Mutating a minibinder against a Treponema Hpt domain-containing protein

The target is an Hpt domain-containing protein from Treponema sp., or possibly one domain of it: MTIRECYEKSGEDFNEVYERLLSEDRIIRFAIKFFETPEFSELEKALEEKNADAAFRAAHTFKGNALSMGFLVLAQKVSDIVELLRPRPSAEPGLDEALALFKDFKTEYERIKDIFQELQ

The starting design is a 72-residue minibinder: MTEEEEREFYKKFFKELVKLLEELLKKDPKDLDEEEFIKRHKDELSKFFEKYPGVDEENALQQFLPGVYRSQ

Predicted starting complex, target first:
């Protein structure tokens, strides 16, 4: 499966990413690295441990990387988690609600990761 | 920041980071490894990331430097 086919099967616009990076080889290397960096598993662990600061940092970093790579659906799903965990002076972080949203986010992340394992 | 503003922020950040890394790589010996690259250019990299508060420099380099480094 080509990098274009992987993006399209994921439901994302490869042309948007290509117009910014102008190199399929570079996009391939960035995409492989995106699914290798630990932010997804760090977010999962932080939510299970009820560590709101660590969860916020992992979610926020994941969102930035997803937006950079053109994974807009993943970025949207994790954005809801980021906002529940964002430090606020007079409110507790929404850890239970974030963990509930994480289930749908994880399903989408794993679906897309499996697609990109078919990258040649 | 609106969703649209955030998308534009990361589009600009990413394009400019890749351009900076390419420019810095041109200055280096051919077989310099990634850890030595970061060490050699620490001041210029730090100045760049000051323009993009909220972005984790260590994570961004871990995520994106290898793809630029190997395309040279």

All structures and binding outcomes here are computed predictions, not measurements.

The first trial is Y10W/F14A/G67L/R70E. In the binder's first helix, Tyr10 rests on target Gly64 and Leu67, and Phe14 on target Leu21, Phe30, Ser68 and Met69. In its third helix, Gly67 grazes the target and Arg70 makes a backbone hydrogen bond with target Arg29. How well does the design bind after these mutations?

Probably far less well than before. The model finds no convincing placement for it. Shrinking Phe14 to alanine may empty a hydrophobic contact, but any of the four mutations could contribute. The starting design remains the running best.

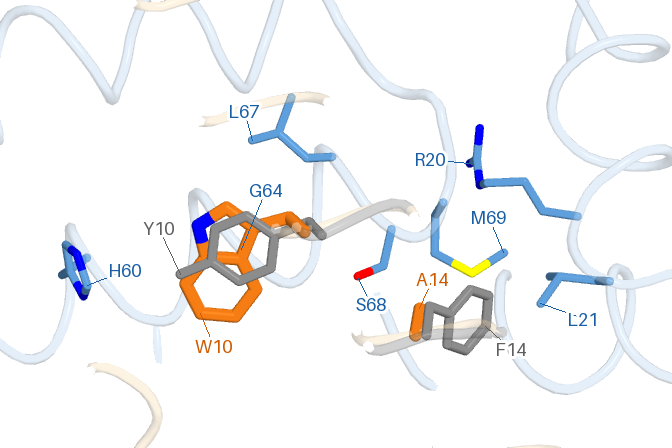
F14A and Y10W near target Leu21, Gly64, Leu67 and Met69, with old side chains gray, new ones orange and target residues blue. Throughout, dashed lines are the polar contacts of just the one model drawn; only those that persist from model to model count as bonds in the text.

Binder Ser71 hydrogen-bonds to target Arg26. Does the S71G variant bind better or worse than the running best?

Neither; predicted binding is about the same, and the mutation is set aside. Glycine makes no lasting contact, while binder Gly67 gains a backbone hydrogen bond to target Arg29. The serine's bond seems dispensable or easily offset.

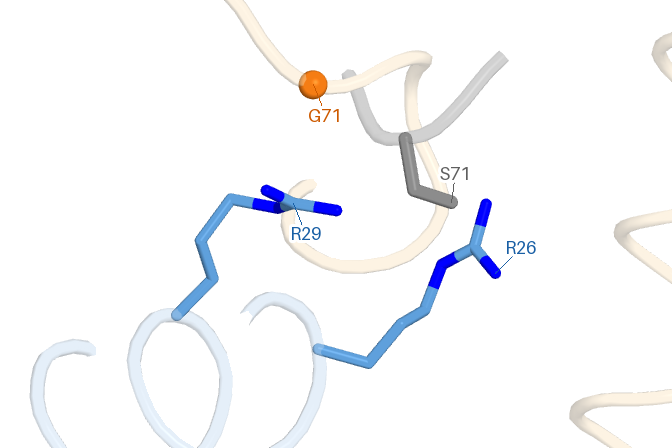
S71G beside target Arg26 and Arg29.

Next is E3R/R7D/N59S/Q63I. Binder Glu3 has no steady partner, and Arg7 leans on target Leu72. In the third helix, Asn59 hydrogen-bonds to target Glu39 and Asn65, while Gln63 bonds to target Thr37 and lies against Lys33, Phe34 and Asn65. Do these mutations leave binding better or worse?

Better, by prediction, and all four are carried forward. Arg3 hydrogen-bonds to target Gln76, Asp7 forms a salt bridge with target Arg20, and Ser59 keeps the asparagine's bonding partners. Ile63 reaches target Phe30 as well as the glutamine's neighbors. A branched hydrocarbon plausibly suits this aromatic patch, though the credit cannot be divided.

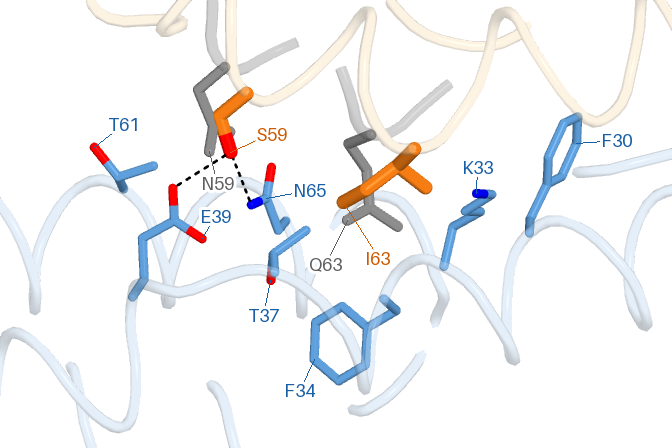
Q63I and N59S among target Phe30, Lys33, Phe34, Thr37, Glu39 and Asn65.

Binder Gly54, in a loop, brushes target His60, Gln62 rests on target Thr37, and Ser71 bonds to target Arg26. Does G54E/Q62Y/S71A strengthen the binder's hold?

No, modelled binding stays roughly where it was, and the running best stands. Tyr62 spreads over target Lys33, Glu36 and Thr37 and hydrogen-bonds to Glu36, but Ala71 loses the serine's bond and Glu54 stays peripheral. Gains and losses may cancel, or each may be small.

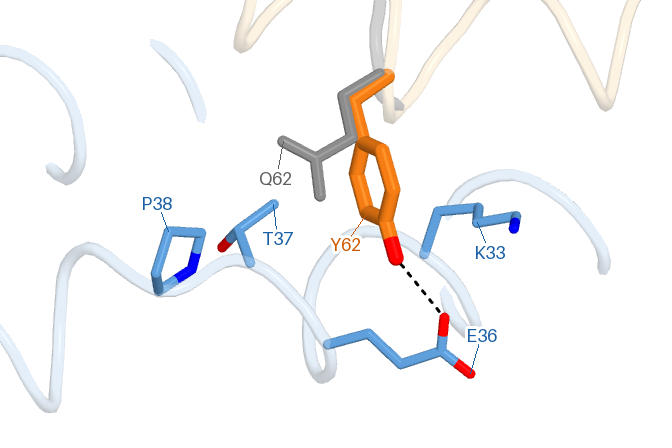
Q62Y beside target Lys33, Glu36, Thr37 and Pro38.

Binder Lys11 lies against the similarly charged target Arg20, and Ile63 occupies the patch around target Phe30 and Phe34. Binder Glu22 and Ser71 hold target Arg26 by a salt bridge and a hydrogen bond. Is K11W/E22D/I63Q/S71K likely to strengthen binding?

No, it probably weakens it greatly, and it is discarded. No reliable complex emerges. Glutamine gives up the hydrophobic side chain at 63, while a shorter acid at 22 and a positive charge at 71 could both suit target Arg26 poorly.

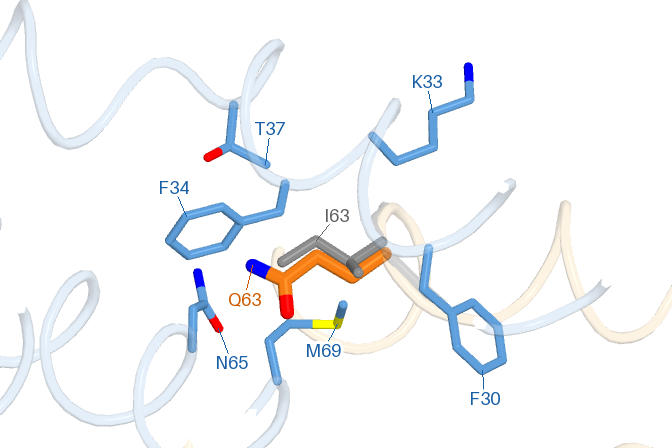
I63Q, laid onto the earlier design's pose, near target Phe30, Lys33, Phe34 and Asn65.

Binder Asp28 sits in a loop with no regular contact with the target. Would D28S hurt how the binder sticks?

No, it likely has no real effect, and it is not kept. Ser28 also stays clear of the target, which probably explains the result despite some shifts in packing around binder Val18 and Val68.

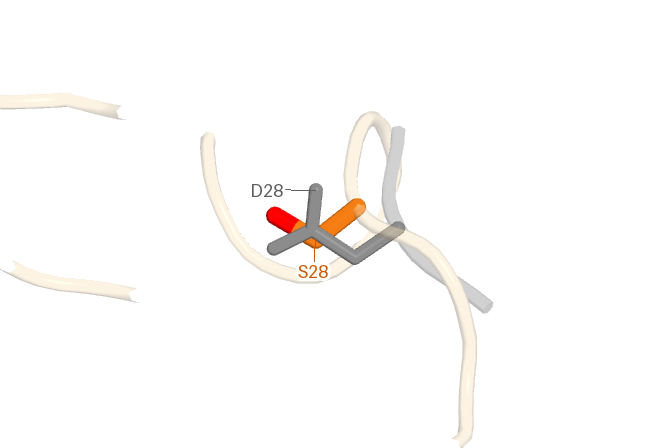
D28S, with no target residue close enough to draw.

Binder Gly54 only skims target His60. After G54H, how well does the design bind?

Probably less well than before, so glycine stays. His54 makes no firmer contact, and elsewhere binder Gly67 loses its bond to target Arg29 and binder Val68 leaves target Arg26. The local contacts do not explain the drop; perhaps the loop prefers a shape that histidine adopts less easily.

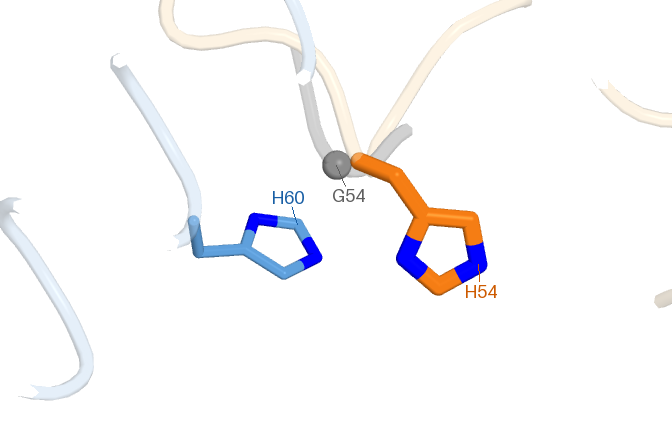
G54H beside target His60.

Binder Glu6, in the first helix, forms a salt bridge with target Lys63 and lies against Leu67. For someone deciding whether to order E6N, does it bind better or worse than the running best?

Worse; predicted binding drops, and Glu6 is retained. Asn6 scarcely reaches either partner. Asparagine is shorter and uncharged, so this single mutation suggests that the glutamate's reach, its charge or both matter.

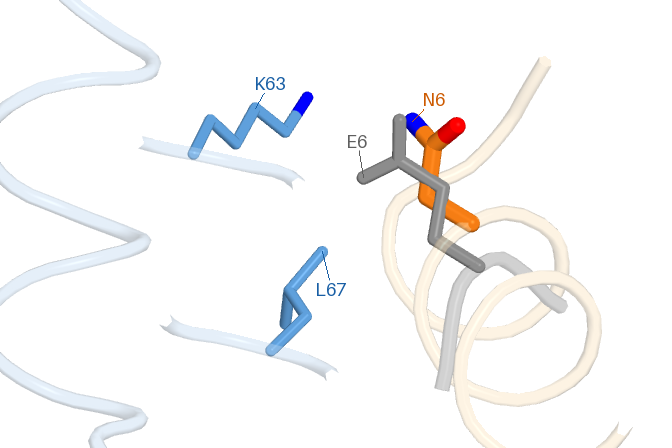
E6N beside target Lys63 and Leu67.

E6A/Y10F/K11R changes the binder glutamate paired with target Lys63, the tyrosine over target Gly64 and Leu67, and the lysine beside target Arg20. Does it leave binding better or worse?

Far worse, by prediction, with no trustworthy pose, and it is dropped. Alanine cannot make the salt bridge, a likely cost given E6N. Removing the tyrosine's hydroxyl or placing one arginine beside another may add to it.

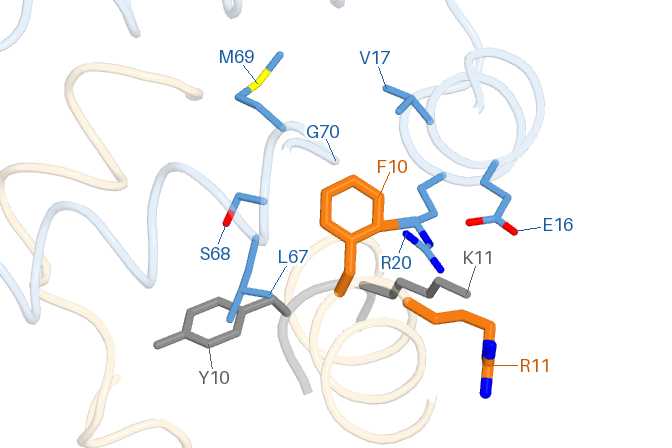
Y10F and K11R near target Glu16, Arg20, Leu67 and Ser68.

Binder Tyr10 covers target Gly64 and Leu67. Near the binder's end, Gly67 and Arg70 contact target Arg29, and Ser71 bonds to target Arg26. Does Y10L/G67F/R70I/S71T strengthen the hold?

No, computed binding gets much weaker, and the running best is unchanged. The variant cannot be placed with confidence. Phenylalanine may crowd the target where glycine left room, and leucine may be a poor substitute for a flat ring over target Gly64.

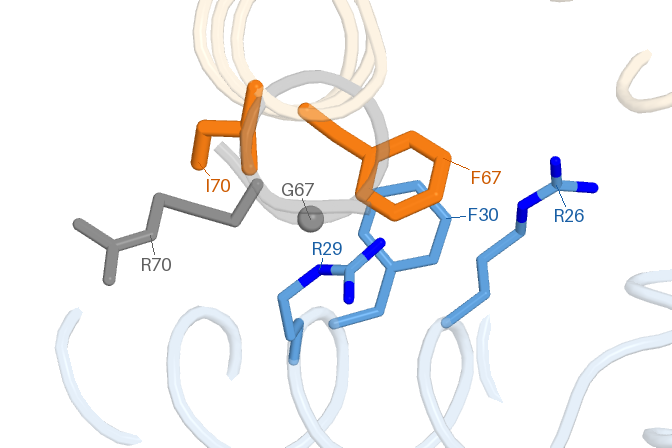
G67F and R70I near target Arg26, Arg29 and Phe30.

Binder Glu22 pairs with target Arg26, Ser59 bonds to target Glu39 and Asn65, Gln62 touches target Thr37, and Phe64 nestles against target Phe30, Ser68 and Met69. Is E22R/S59K/Q62E/F64Q likely to strengthen binding?

No, it probably weakens it severely, and it is rejected. Without a dependable complex, the reasons are inferences: Arg22 would repel target Arg26, and Gln64 would put a polar group on a largely hydrophobic surface.

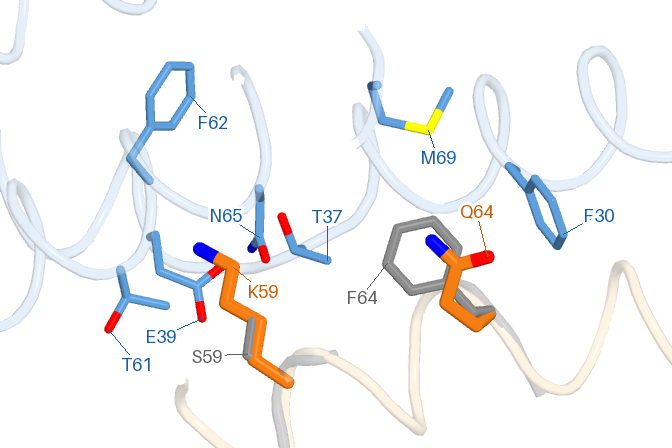
F64Q and S59K, laid onto the earlier design's pose, near target Phe30, Glu39, Asn65 and Met69.

E6R/S59N/F64P/R70Y replaces the binder residues that meet target Lys63, Glu39, Phe30 and Arg29, respectively. Would it hurt how the binder sticks?

Yes, it is predicted to hurt badly, leaving no clear binding mode, and it is not adopted. Arg6 would face a positive lysine, and Pro64 removes an aromatic ring and may distort the third helix. Asn59 is a weaker suspect, since the starting design accommodates it.

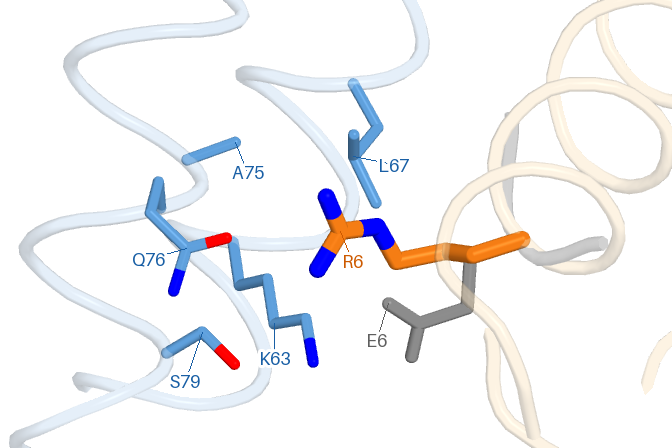
E6R, laid onto the earlier design's pose, near target Lys63, Leu67 and Gln76.

Binder Phe14 now sits against target Arg20, Leu21 and Phe30, while Glu6 and Ser71 still engage target Lys63 and Arg26. After E6D/F14Y/S71N, how well does the design bind?

Probably far less well, so none of these mutations is kept. The pose becomes uncertain although each change looks conservative. Aspartate may fall short of target Lys63, and tyrosine may push a hydroxyl into hydrophobic surroundings.

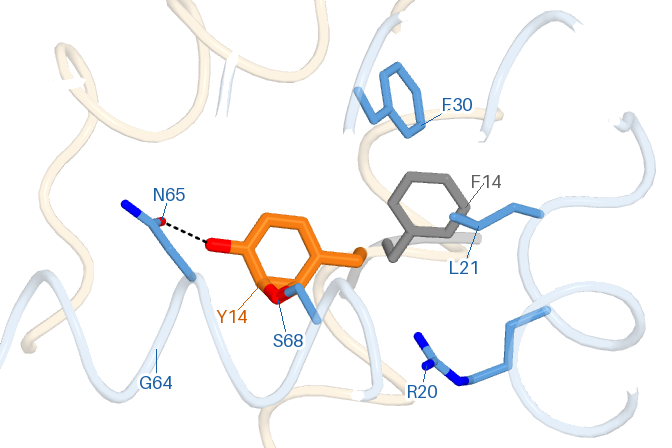
F14Y near target Arg20, Leu21, Phe30 and Ser68.

E6Q/F14R/E22L/Q62R alters the binder's salt bridges to target Lys63 and Arg26, its ring beside target Leu21, and its contact with target Thr37. Does this variant bind better or worse than the running best?

Worse; predicted binding drops sharply, no credible complex forms, and the variant is abandoned. Removing two acids and adding two arginines probably suits this basic target surface poorly, especially with Arg14 beside target Arg20.

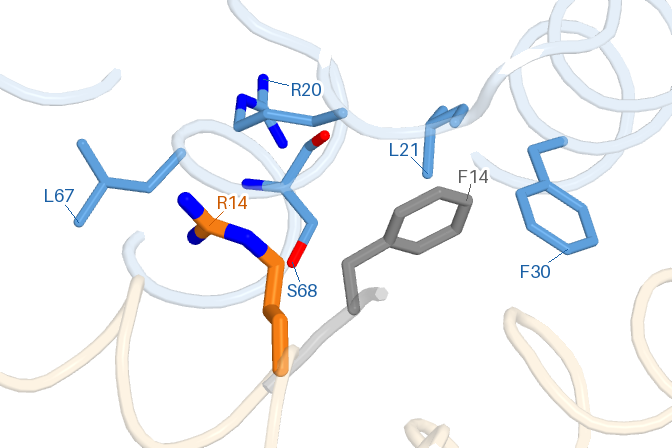
F14R near target Arg20, Leu21 and Phe30.

Binder Val18, in the first helix, makes only glancing contact with target Arg26 and Phe30. Does V18K leave binding better or worse?

Much worse, according to the prediction, and valine stays. This mutation alone is enough to lose a well-defined pose. A long, positive side chain probably fits badly between an arginine and a hydrophobic ring, so a light contact need not mean a tolerant position.

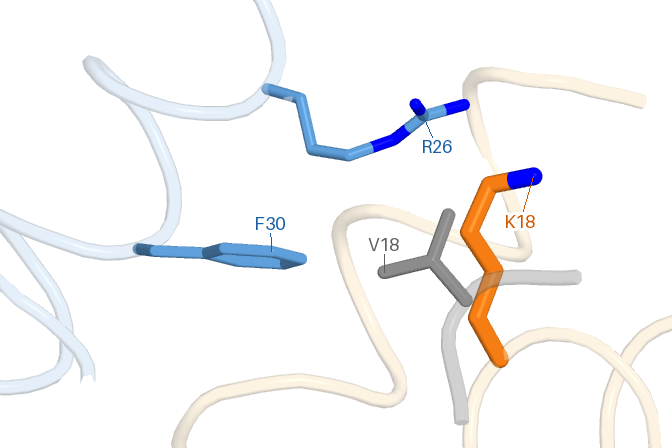
V18K beside target Arg26 and Phe30.

Binder Glu6 pairs with target Lys63, Ile63 fits among target Phe30, Lys33, Phe34, Thr37 and Asn65, and Arg70 rests on target Arg29. Does E6I/I63F/R70Q strengthen the hold?

No, modelled binding gets far weaker, with no settled placement, and the running best stands. Phenylalanine may be too large for the space at 63, but Ile6 also gives up a salt bridge, so the blame is uncertain.

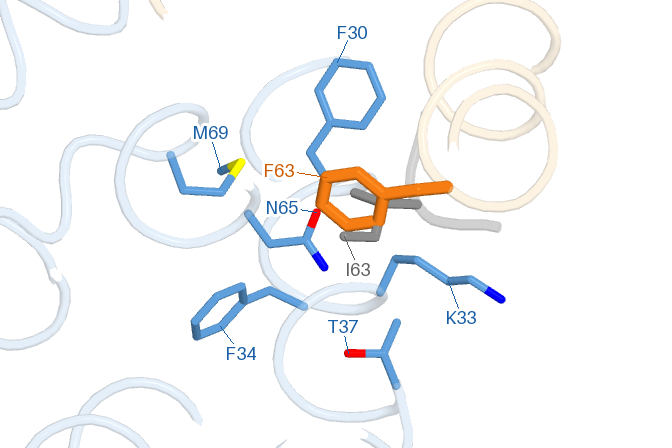
I63F among target Phe30, Lys33, Phe34, Thr37 and Asn65.

Along the binder's third helix, Gln62 touches target Thr37, Pro66 touches target Lys33, and Arg70 touches target Arg29. Is Q62Y/P66G/R70D likely to strengthen binding?

Yes, it is predicted to, and this becomes the running best. Tyr62 covers target Lys33, Glu36 and Thr37 and hydrogen-bonds to Glu36. Gly66 hardly meets target Lys33, which now forms a salt bridge with Asp70. An acid plausibly suits this basic patch, and removing proline may relax the helix. Tyr62 makes the same contacts in the neutral G54E/Q62Y/S71A trial, so it cannot be given the credit alone.

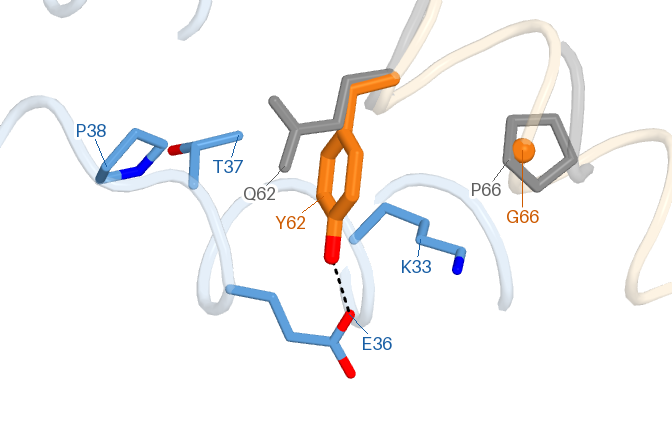
Q62Y and P66G near target Lys33, Glu36, Thr37 and Pro38.

In this design, binder Phe14 contacts target Val17, Arg20, Leu21, Phe30 and Ser68. Would F14I hurt how the binder sticks?

No, it is actually expected to help, and it is carried forward. Ile14 keeps only target Arg20 and Leu21, while binder Lys15 gains contact with target Arg20 and binder Val18 trades target Leu21 for Arg26. The contacts do not readily explain the gain; a smaller hydrophobic side chain may let the helix settle more comfortably.

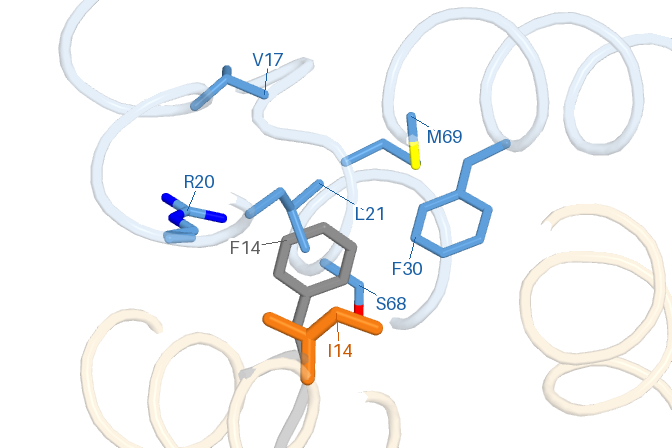
F14I among target Val17, Arg20, Leu21, Phe30 and Ser68.

Binder Ser71 now only brushes target Asp25 and Arg29. After S71A, how well does the design bind?

Probably about as well as before, and serine stays. Alanine grazes the same residues, suggesting, as S71G does, that the hydroxyl contributes little.

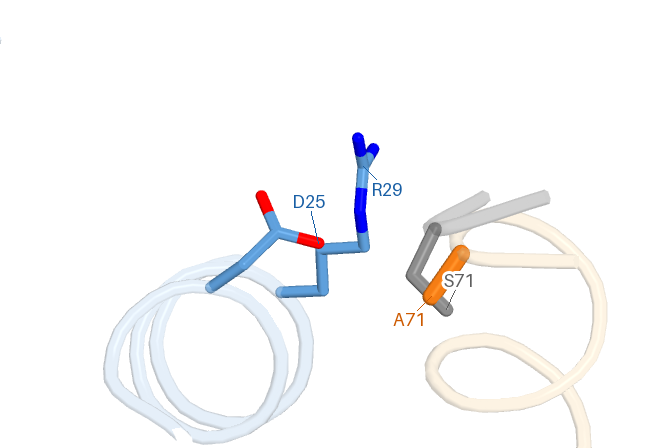
S71A beside target Asp25 and Arg29.

The best design overall carries E3R/R7D/F14I/N59S/Q62Y/Q63I/P66G/R70D and is predicted to bind far better than the start, with a confidently modelled interface. Its sequence is: MTREEEDEFYKKFIKELVKLLEELLKKDPKDLDEEEFIKRHKDELSKFFEKYPGVDEESALYIFLGGVYDSQ

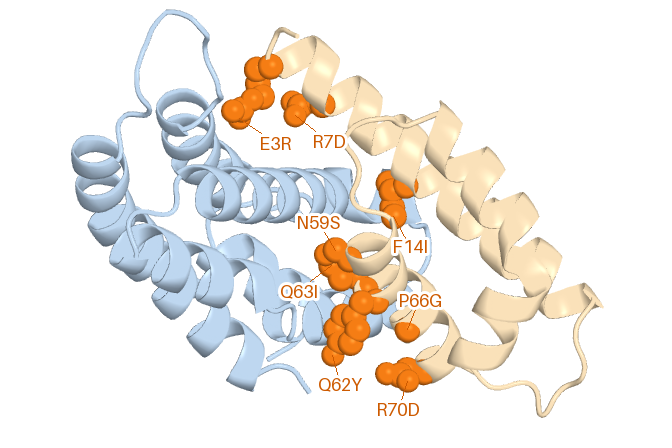
The final complex, with the target pale blue, the binder pale orange and side chains that differ from the start as orange spheres.

The predictions favor a hydrophobic center made of binder Ile14, Val18, Ile63, Phe64 and Val68, set against target Leu21, Phe30, Phe34 and Met69, with binder Tyr10 over target Gly64 and Leu67. Isoleucine is preferred to phenylalanine at 14, and valine is strongly preferred to lysine at 18. Support for Tyr10, Ile63 and Phe64 comes only from combined mutations.

Around that center, they favor acids facing the target's basic residues: binder Glu6 with target Lys63, Glu22 with target Arg26, and Asp70 with target Lys33. Only Glu6 is tested alone. The best design also has hydrogen-bonding side chains at 3, 59 and 62, where arginine reaches target Gln76, serine target Glu39 and Asn65, and tyrosine target Glu36. Binder positions 28 and 71 tolerate the small replacements tried singly.

The predictions argue against lysine at 18, histidine at 54 and giving up the glutamate at 6. Less certainly, they disfavor polar groups in the hydrophobic center, bulky residues at 67, and added positive charge facing the target's arginines and lysines.